# Substitutions in an antibody Fv modelled against a ChrR-like cupin

The target was a ChrR-like cupin domain-containing protein, or possibly one domain of it, with this sequence: MTHPEAIHFGENDLPFIDIGDGSQLKVLQLKRGEGLWIIENIFQAGYEVDKHKHTGPVWGYTSAGAWKYKEYDYVNRAGSFLYEPAGSVHTLQCVENNTRVWFQMYGSNINLDADDNITSIVDGQLTLDFYLAMCEEQGLPRPNVLVE

The starting binder was an antibody Fv, comprising heavy-chain (HC) and light-chain (LC) variable domains: VH: QVQLQQSDAELVKPGASVKISCKASGYTSTRTKMHWAKQKPEQGLEWIGYIRPSTGETKYNEKFKGKATLTADKSSSTAYMQLNSLTSEDSAVYFCKRGLGRHWGQGTTLTVSS VL: DIQMTQSPASLSVSVGETVTITCRASENIDFMLAWYQQKQGKSPQLLVYAASMKGDGVPSRFSGSGSGTQYSLKINSLQSEDFGSYYCQHFGTTSQTFGGGTRLEIK

Predicted starting complex, target first:
Amino acid sequence: MTHPEAIHFGENDLPFIDIGDGSQLKVLQLKRGEGLWIIENIFQAGYEVDKHKHTGPVWGYTSAGAWKYKEYDYVNRAGSFLYEPAGSVHTLQCVENNTRVWFQMYGSNINLDADDNITSIVDGQLTLDFYLAMCEEQGLPRPNVLVE
Amino acid sequence: QVQLQQSDAELVKPGASVKISCKASGYTSTRTKMHWAKQKPEQGLEWIGYIRPSTGETKYNEKFKGKATLTADKSSSTAYMQLNSLTSEDSAVYFCKRGLGRHWGQGTTLTVSS
Amino acid sequence: DIQMTQSPASLSVSVGETVTITCRASENIDFMLAWYQQKQGKSPQLLVYAASMKGDGVPSRFSGSGSGTQYSLKINSLQSEDFGSYYCQHFGTTSQTFGGGTRLEIK
């Protein structure tokens, strides 16, 4: 009987893609059966993620820079731990250049307009497909994202 | 800040060839594809193809195979599109765009007339 | 090659109205669709990528949606500067087809 082995990615084993004005995305893991997706972002000041609702819980860890939710007073800085319960709603705003955040997410992000109508739903599969397409578009090696 | 500067408008005779340039400036990767599109007056956009400047890799819309030839000089960050055997149907504005099109060239008007 | 059918071809509307433009792909394109705005005499500008992600500096009144073969661009509370042409484009590795375009005219 064999045991499952740990899987490791070094800093340069998976590329960051450019997603606009120097902001970047890396997809580390997708587990379809659990609805799990793990990503890393580098955000530049002024980058925003529109108002959205999480269908599952989200954990965030900030390793550099500063970002916040417009709805709350706290600012995520290097060393910050963030827990977002399922059902939480917020609008991400990046405050400093080269803000780096690791996210573990379950379920989907439901994007909302100002009247709280659903405009789109983003999940791990969509994000992985986009990441792979942009790696090809931007001439980066096809990444071996951990997919189960 | 990335900018794409295209060459000036061209007036040419049927049967001639023309070479349109698209120079990228700012911090740009030569690994990202440079795409080209055609737009006839008061008509829609047509995708012509792309070149990846770092490798020279190209892909063409079937409609433009034999009509368009894409090249690039990565040392000067310039992509080129040559259009051959020109006819009045080639009269259009031609655009370059980088990647998803966050950056488009200003367009190059080609007029083919006798 | 994937065909993109965009509708309507033209639309005449008043400032303050809500507009929806649709794009249908001949096969599943898995959200790999962008929307562009082109004002007369100008280059196209990116509005939306990955079906629903807004480009930099794009006003909140613009939103993209859809999945599979059906995609839409919605403009809430239309402004006078929004007139022009709109195009969808599939940005897949096998083809990068534009929709036929929608001319939006302000009454």

Numbering is sequential along each chain, and residues without an HC or LC label belong to the target. All structures and binding effects came from computation rather than measurement.

The site centred on a helix bearing hydrophobic Leu126, Phe130 and Met134 alongside acidic Asp129, Glu136 and Glu137, and extended to strand residues such as Ile19. Initially, HC Lys33, HC His35 and HC Arg52 met the glutamates, while HC Leu100 and several LC side chains covered the hydrophobic face.

## The helix face and CDR-H3

The first variant, HC R31P/L100M with LC F31W, greatly reduced predicted binding. The original side chains had rested against Gly139, Phe130, Met134 and Leu126, but the variant could not be placed reliably on the target, leaving no contacts to explain the loss.

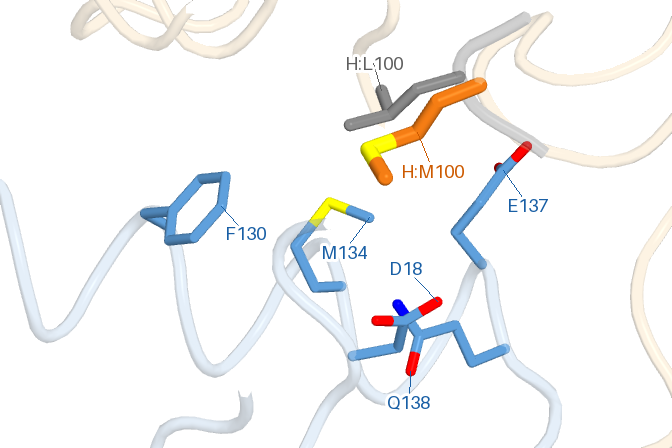
HC L100M is shown near Phe130 and Met134, with the old side chain gray, the new one orange and target residues blue. Dashes in these pictures mark polar contacts in a single prediction; the discussion ignores those that don't recur across predictions.

Predicted binding was reduced by HC R102S with LC T93A/Q96T. HC Arg102 had lain against Ile19 and Gly20 and hydrogen-bonded to the Ile19 backbone, whereas serine made no lasting contact. The LC substitutions loosened contact with Glu136 and Glu137, and LC Phe91 left Met134. The shorter side chains probably gave up useful reach.

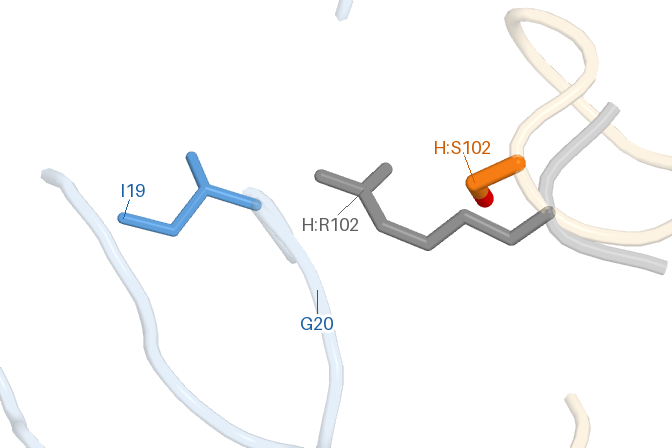
HC R102S is shown beside Ile19 and Gly20.

HC R31K/G99F with LC T93V left predicted binding essentially unchanged. HC Phe99 settled against Met134 and Glu137, where glycine had only grazed Glu137. However, HC Lys31 and LC Val93 made fainter contacts than their predecessors, and LC Phe91 lost Met134. Gains and losses may have cancelled, and the starting design was retained.

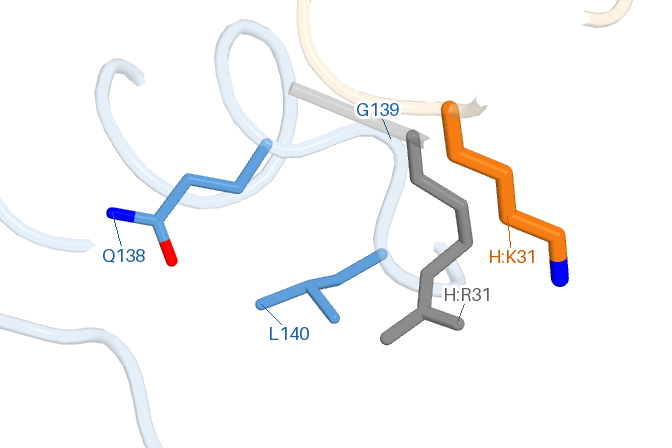
HC R31K is shown with Gln138, Gly139 and Leu140.

HC G99F/G101H with LC D30R improved predicted binding, giving a new best design so far. HC Phe99 again covered Met134 and Glu137, and HC His101 brushed Asp18, although HC Arg102 lost its hydrogen bond to Ile19. At LC position 30, an aspartate close to Asp129 gave way to an arginine that formed a salt bridge with it. This charge reversal was a plausible source of the gain, but it was not tested alone.

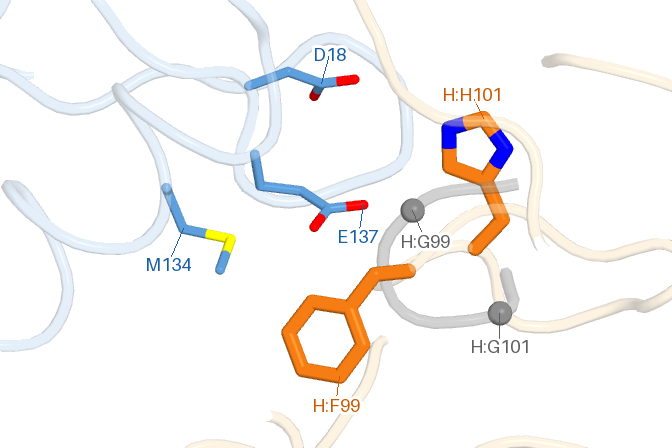
HC G99F/G101H is shown with Asp18, Met134 and Glu137.

## The glutamates at the helix end

With HC K33R/H35I and LC S52G, predicted binding fell far below that of the best design so far. HC Lys33 had bridged Glu136 and Glu137, but arginine paired only with Glu137 and lost the backbone hydrogen bond. HC Ile35 could not replace the histidine's hydrogen bond to Glu137, and LC Gly52 gave up light contact with Ser120 and Val122. The binder shifted and HC Arg52 lost its salt bridge, suggesting that this polar network depended on geometry as well as charge.

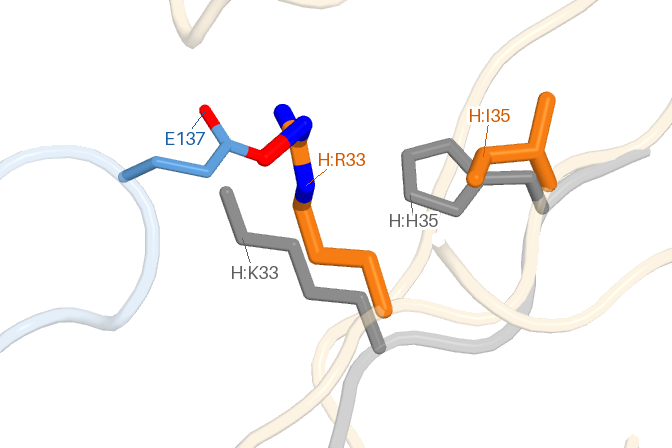
HC K33R/H35I is shown at Glu137, with the old binder superimposed on the new pose.

HC R31T/H35E/R52K sharply reduced predicted binding. HC Glu35 lost the hydrogen bond to Glu137, which might have repelled it, and HC Lys52 bonded to the Gln138 backbone instead of pairing with Glu136. As the binder moved, HC Thr31 lay near Asp18 rather than Gly139, and HC Lys33 lost its bridge to Glu136. Neither of these shifted variants was kept.

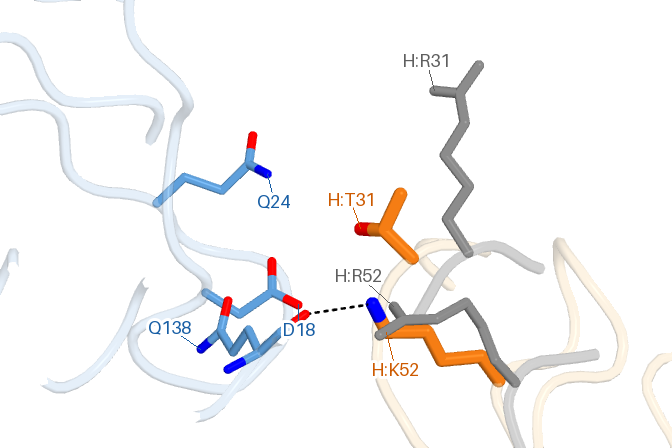
HC R31T/R52K is shown with Asp18, Gln24 and Gln138, with the old binder overlaid on the new pose.

## CDR-L1 and CDR-H1 at opposite ends of the helix

On its own, LC F31L improved predicted binding and was carried forward. Leucine preserved the contact with Leu126, and neighbouring LC Arg30 now lay against that residue too. Replacing the rigid ring with a smaller aliphatic group may have made room for both side chains.

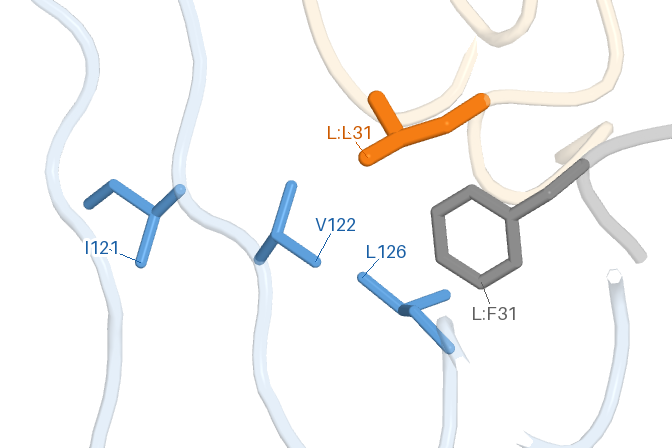
LC F31L is shown with Ile121, Val122 and Leu126.

Combining HC T32Y/F99G with LC R30D reduced predicted binding. HC Tyr32 kept contact with Gln138 and added a hydrogen bond to Asp18, while HC Gly99 bonded to Glu137 through its backbone. Against this, the ring covering Met134 was gone, and LC Asp30 faced Asp129 with a like charge in place of a salt bridge. These reversions apparently outweighed the new bonds.

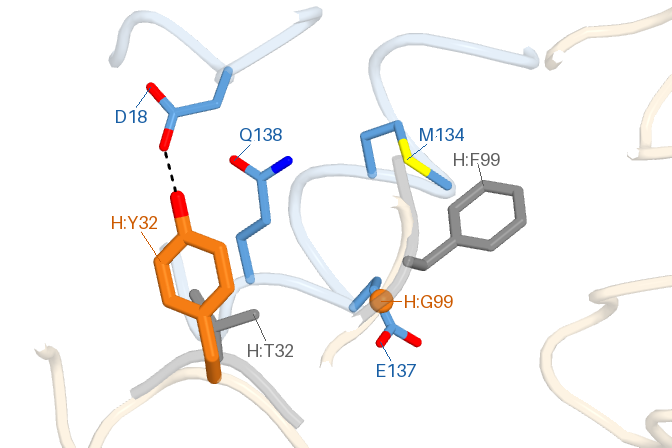
HC T32Y/F99G is shown with Asp18, Met134, Glu137 and Gln138.

Predicted binding was about the same after HC R31N. Asparagine rested on Gly139 as arginine had, and a distant new salt bridge between LC Lys74 and Asp113 brought no evident benefit.

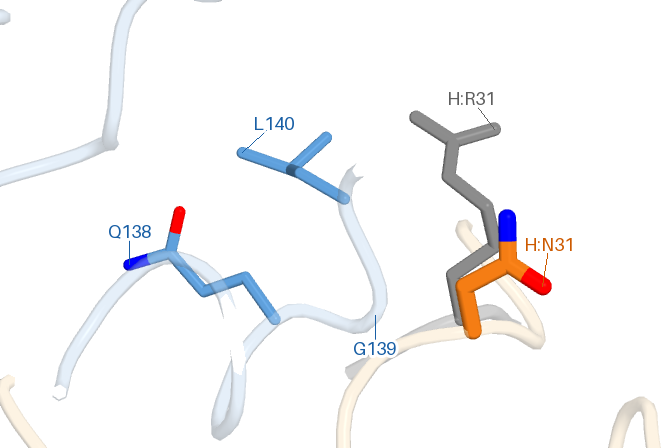
HC R31N is shown beside Gln138, Gly139 and Leu140.

HC R31K also left predicted binding effectively unchanged. Lysine maintained the Gly139 contact, which therefore seemed to require neither arginine nor, given the asparagine result, a positive charge. Neither substitution was adopted.

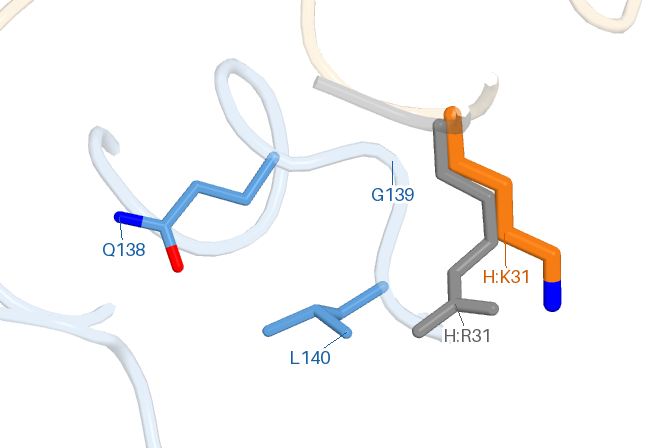
HC R31K is shown against Gln138, Gly139 and Leu140.

LC R30S/K54R/T93P reduced predicted binding. LC Arg54 preserved the salt bridge to Asp50, and LC position 93 had no stable contact before or after. LC Ser30, however, lost the bridge to Asp129 and only skimmed Leu126. That loss was the likeliest cause, although proline might also have affected its loop.

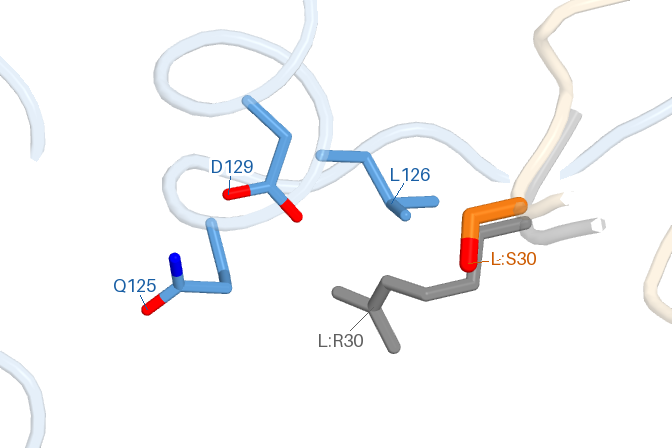
LC R30S is shown with Gln125, Leu126 and Asp129.

## CDR-H2 and the light-chain loops

A large reduction in predicted binding followed HC R31F/R52N with LC D56Y. LC Tyr56 removed a like-charge pairing with Asp21, lay against Asp21 and Gly46, and hydrogen-bonded to the Ala45 backbone. Yet HC Phe31 touched the helix end only lightly, and HC Asn52 lost the arginine's salt bridge to Glu136 and its bonds to the glutamates' backbone. The peripheral gains apparently could not compensate.

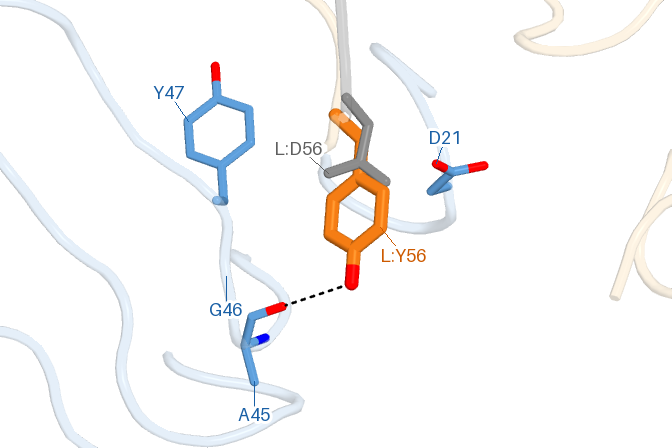
LC D56Y is shown with Asp21, Ala45, Gly46 and Tyr47.

HC Y50Q with LC F91G/T93R reduced predicted binding. LC Gly91 lacked the ring that had covered Phe130 and Met134, LC Arg93 brought positive charge near Arg142, and HC Gln50 lost a marginal contact with Glu136. Both poorer hydrophobic burial and repulsion could have contributed.

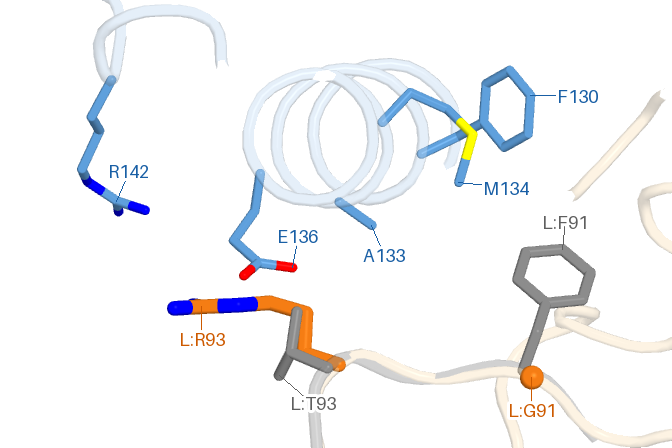
LC F91G/T93R is shown with Phe130, Met134 and Arg142.

For HC Y27L/R52H with LC L31A, predicted binding was greatly reduced. HC His52, shorter than arginine and usually neutral, only grazed the helix end and formed no salt bridge. HC Leu27 lost a faint contact with Asp18, and although LC Ala31 still met Leu126, LC Arg30 no longer did. Every variant replacing HC Arg52 had fared much worse, which implicated that residue, though it was never changed alone. The best design so far remained the one that introduced LC F31L.

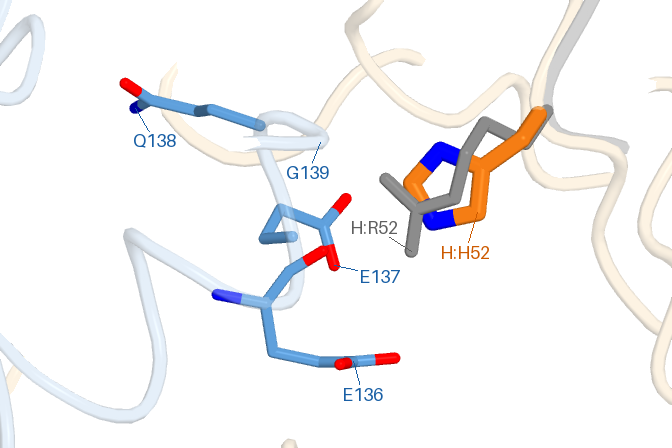
HC R52H is shown with Glu136, Glu137, Gln138 and Gly139.

## Around Ile19, Phe130 and Asp129

HC S29N/R31H/L100Y improved predicted binding and became the best design so far. HC Leu100 had touched Ile19 and Met134; tyrosine lay against Ile19 and Phe130 and hydrogen-bonded to the Ile19 backbone. A ring with a polar tip plausibly suited this mixture of hydrophobic side chains and exposed backbone. HC Asn29 bonded to the Gln138 backbone, where serine had made no stable contact, and HC His31 stayed on Gly139. Nearby, LC Met32 exchanged Phe130 for Ala133. The individual contributions could not be separated.

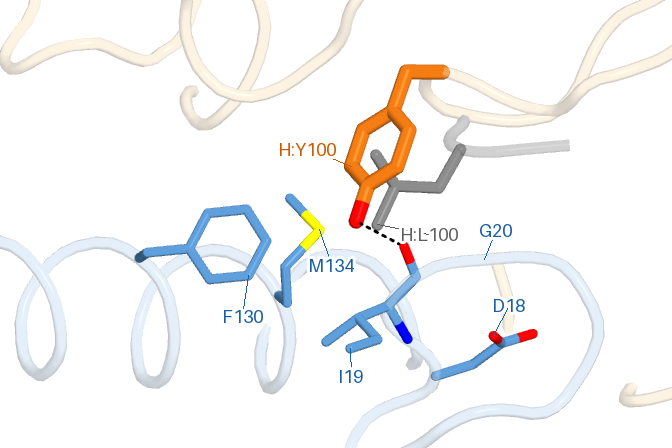
HC L100Y is shown with Ile19, Gly20, Phe130 and Met134.

The single substitution LC R30H greatly reduced predicted binding. Arginine had lain along Leu126 and Asp129 and formed a salt bridge with the latter, whereas histidine merely brushed Leu126. This variant isolated the position's importance and, together with the serine and aspartate variants, suggested a need for both length and positive charge.

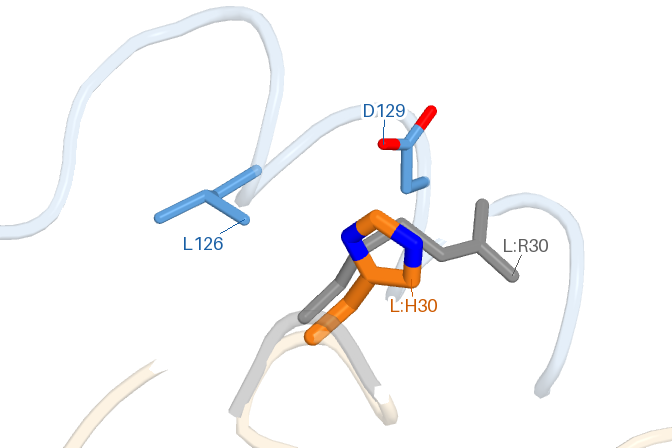
LC R30H is shown with Leu126 and Asp129.

## The interface as a whole

The best design overall carried HC S29N/R31H/G99F/L100Y/G101H and LC D30R/F31L. Its interface was modelled with confidence, and its predicted binding was greatly improved over the start.

Its sequence was: VH: QVQLQQSDAELVKPGASVKISCKASGYTNTHTKMHWAKQKPEQGLEWIGYIRPSTGETKYNEKFKGKATLTADKSSSTAYMQLNSLTSEDSAVYFCKRFYHRHWGQGTTLTVSS VL: DIQMTQSPASLSVSVGETVTITCRASENIRLMLAWYQQKQGKSPQLLVYAASMKGDGVPSRFSGSGSGTQYSLKINSLQSEDFGSYYCQHFGTTSQTFGGGTRLEIK

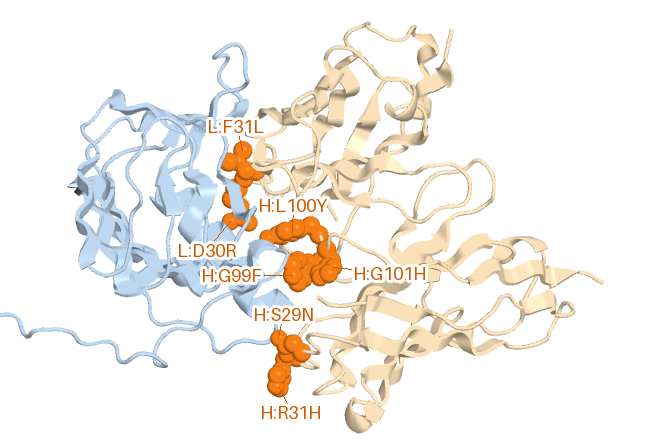
The final complex is shown with the target pale blue, the binder pale orange and side chains differing from the start as orange spheres.

The predictions favoured a binder that met the helix's acidic residues with well-placed basic and polar side chains: LC Arg30 at Asp129, and HC Lys33, HC His35 and HC Arg52 at Glu136 and Glu137. The evidence was direct for LC Arg30 and rested on combined substitutions for the HC cluster. Between these anchors, the favoured surface was aromatic, with LC Phe91 over Phe130 and Met134, HC Tyr100 spanning Ile19 and Phe130, and HC Phe99 against Glu137 and Gln138. Leucine was preferred to phenylalanine at LC position 31 beside Leu126, while HC position 31 tolerated several polar residues.

The predictions argued against placing acidic side chains opposite Asp129 or Glu137, shortening the anchoring arginines, or stripping rings from the helix face. Even exchanges of lysine and arginine within the HC cluster could not be assumed safe, and added peripheral contacts did not restore predicted binding when a central salt-bridging arginine was lost.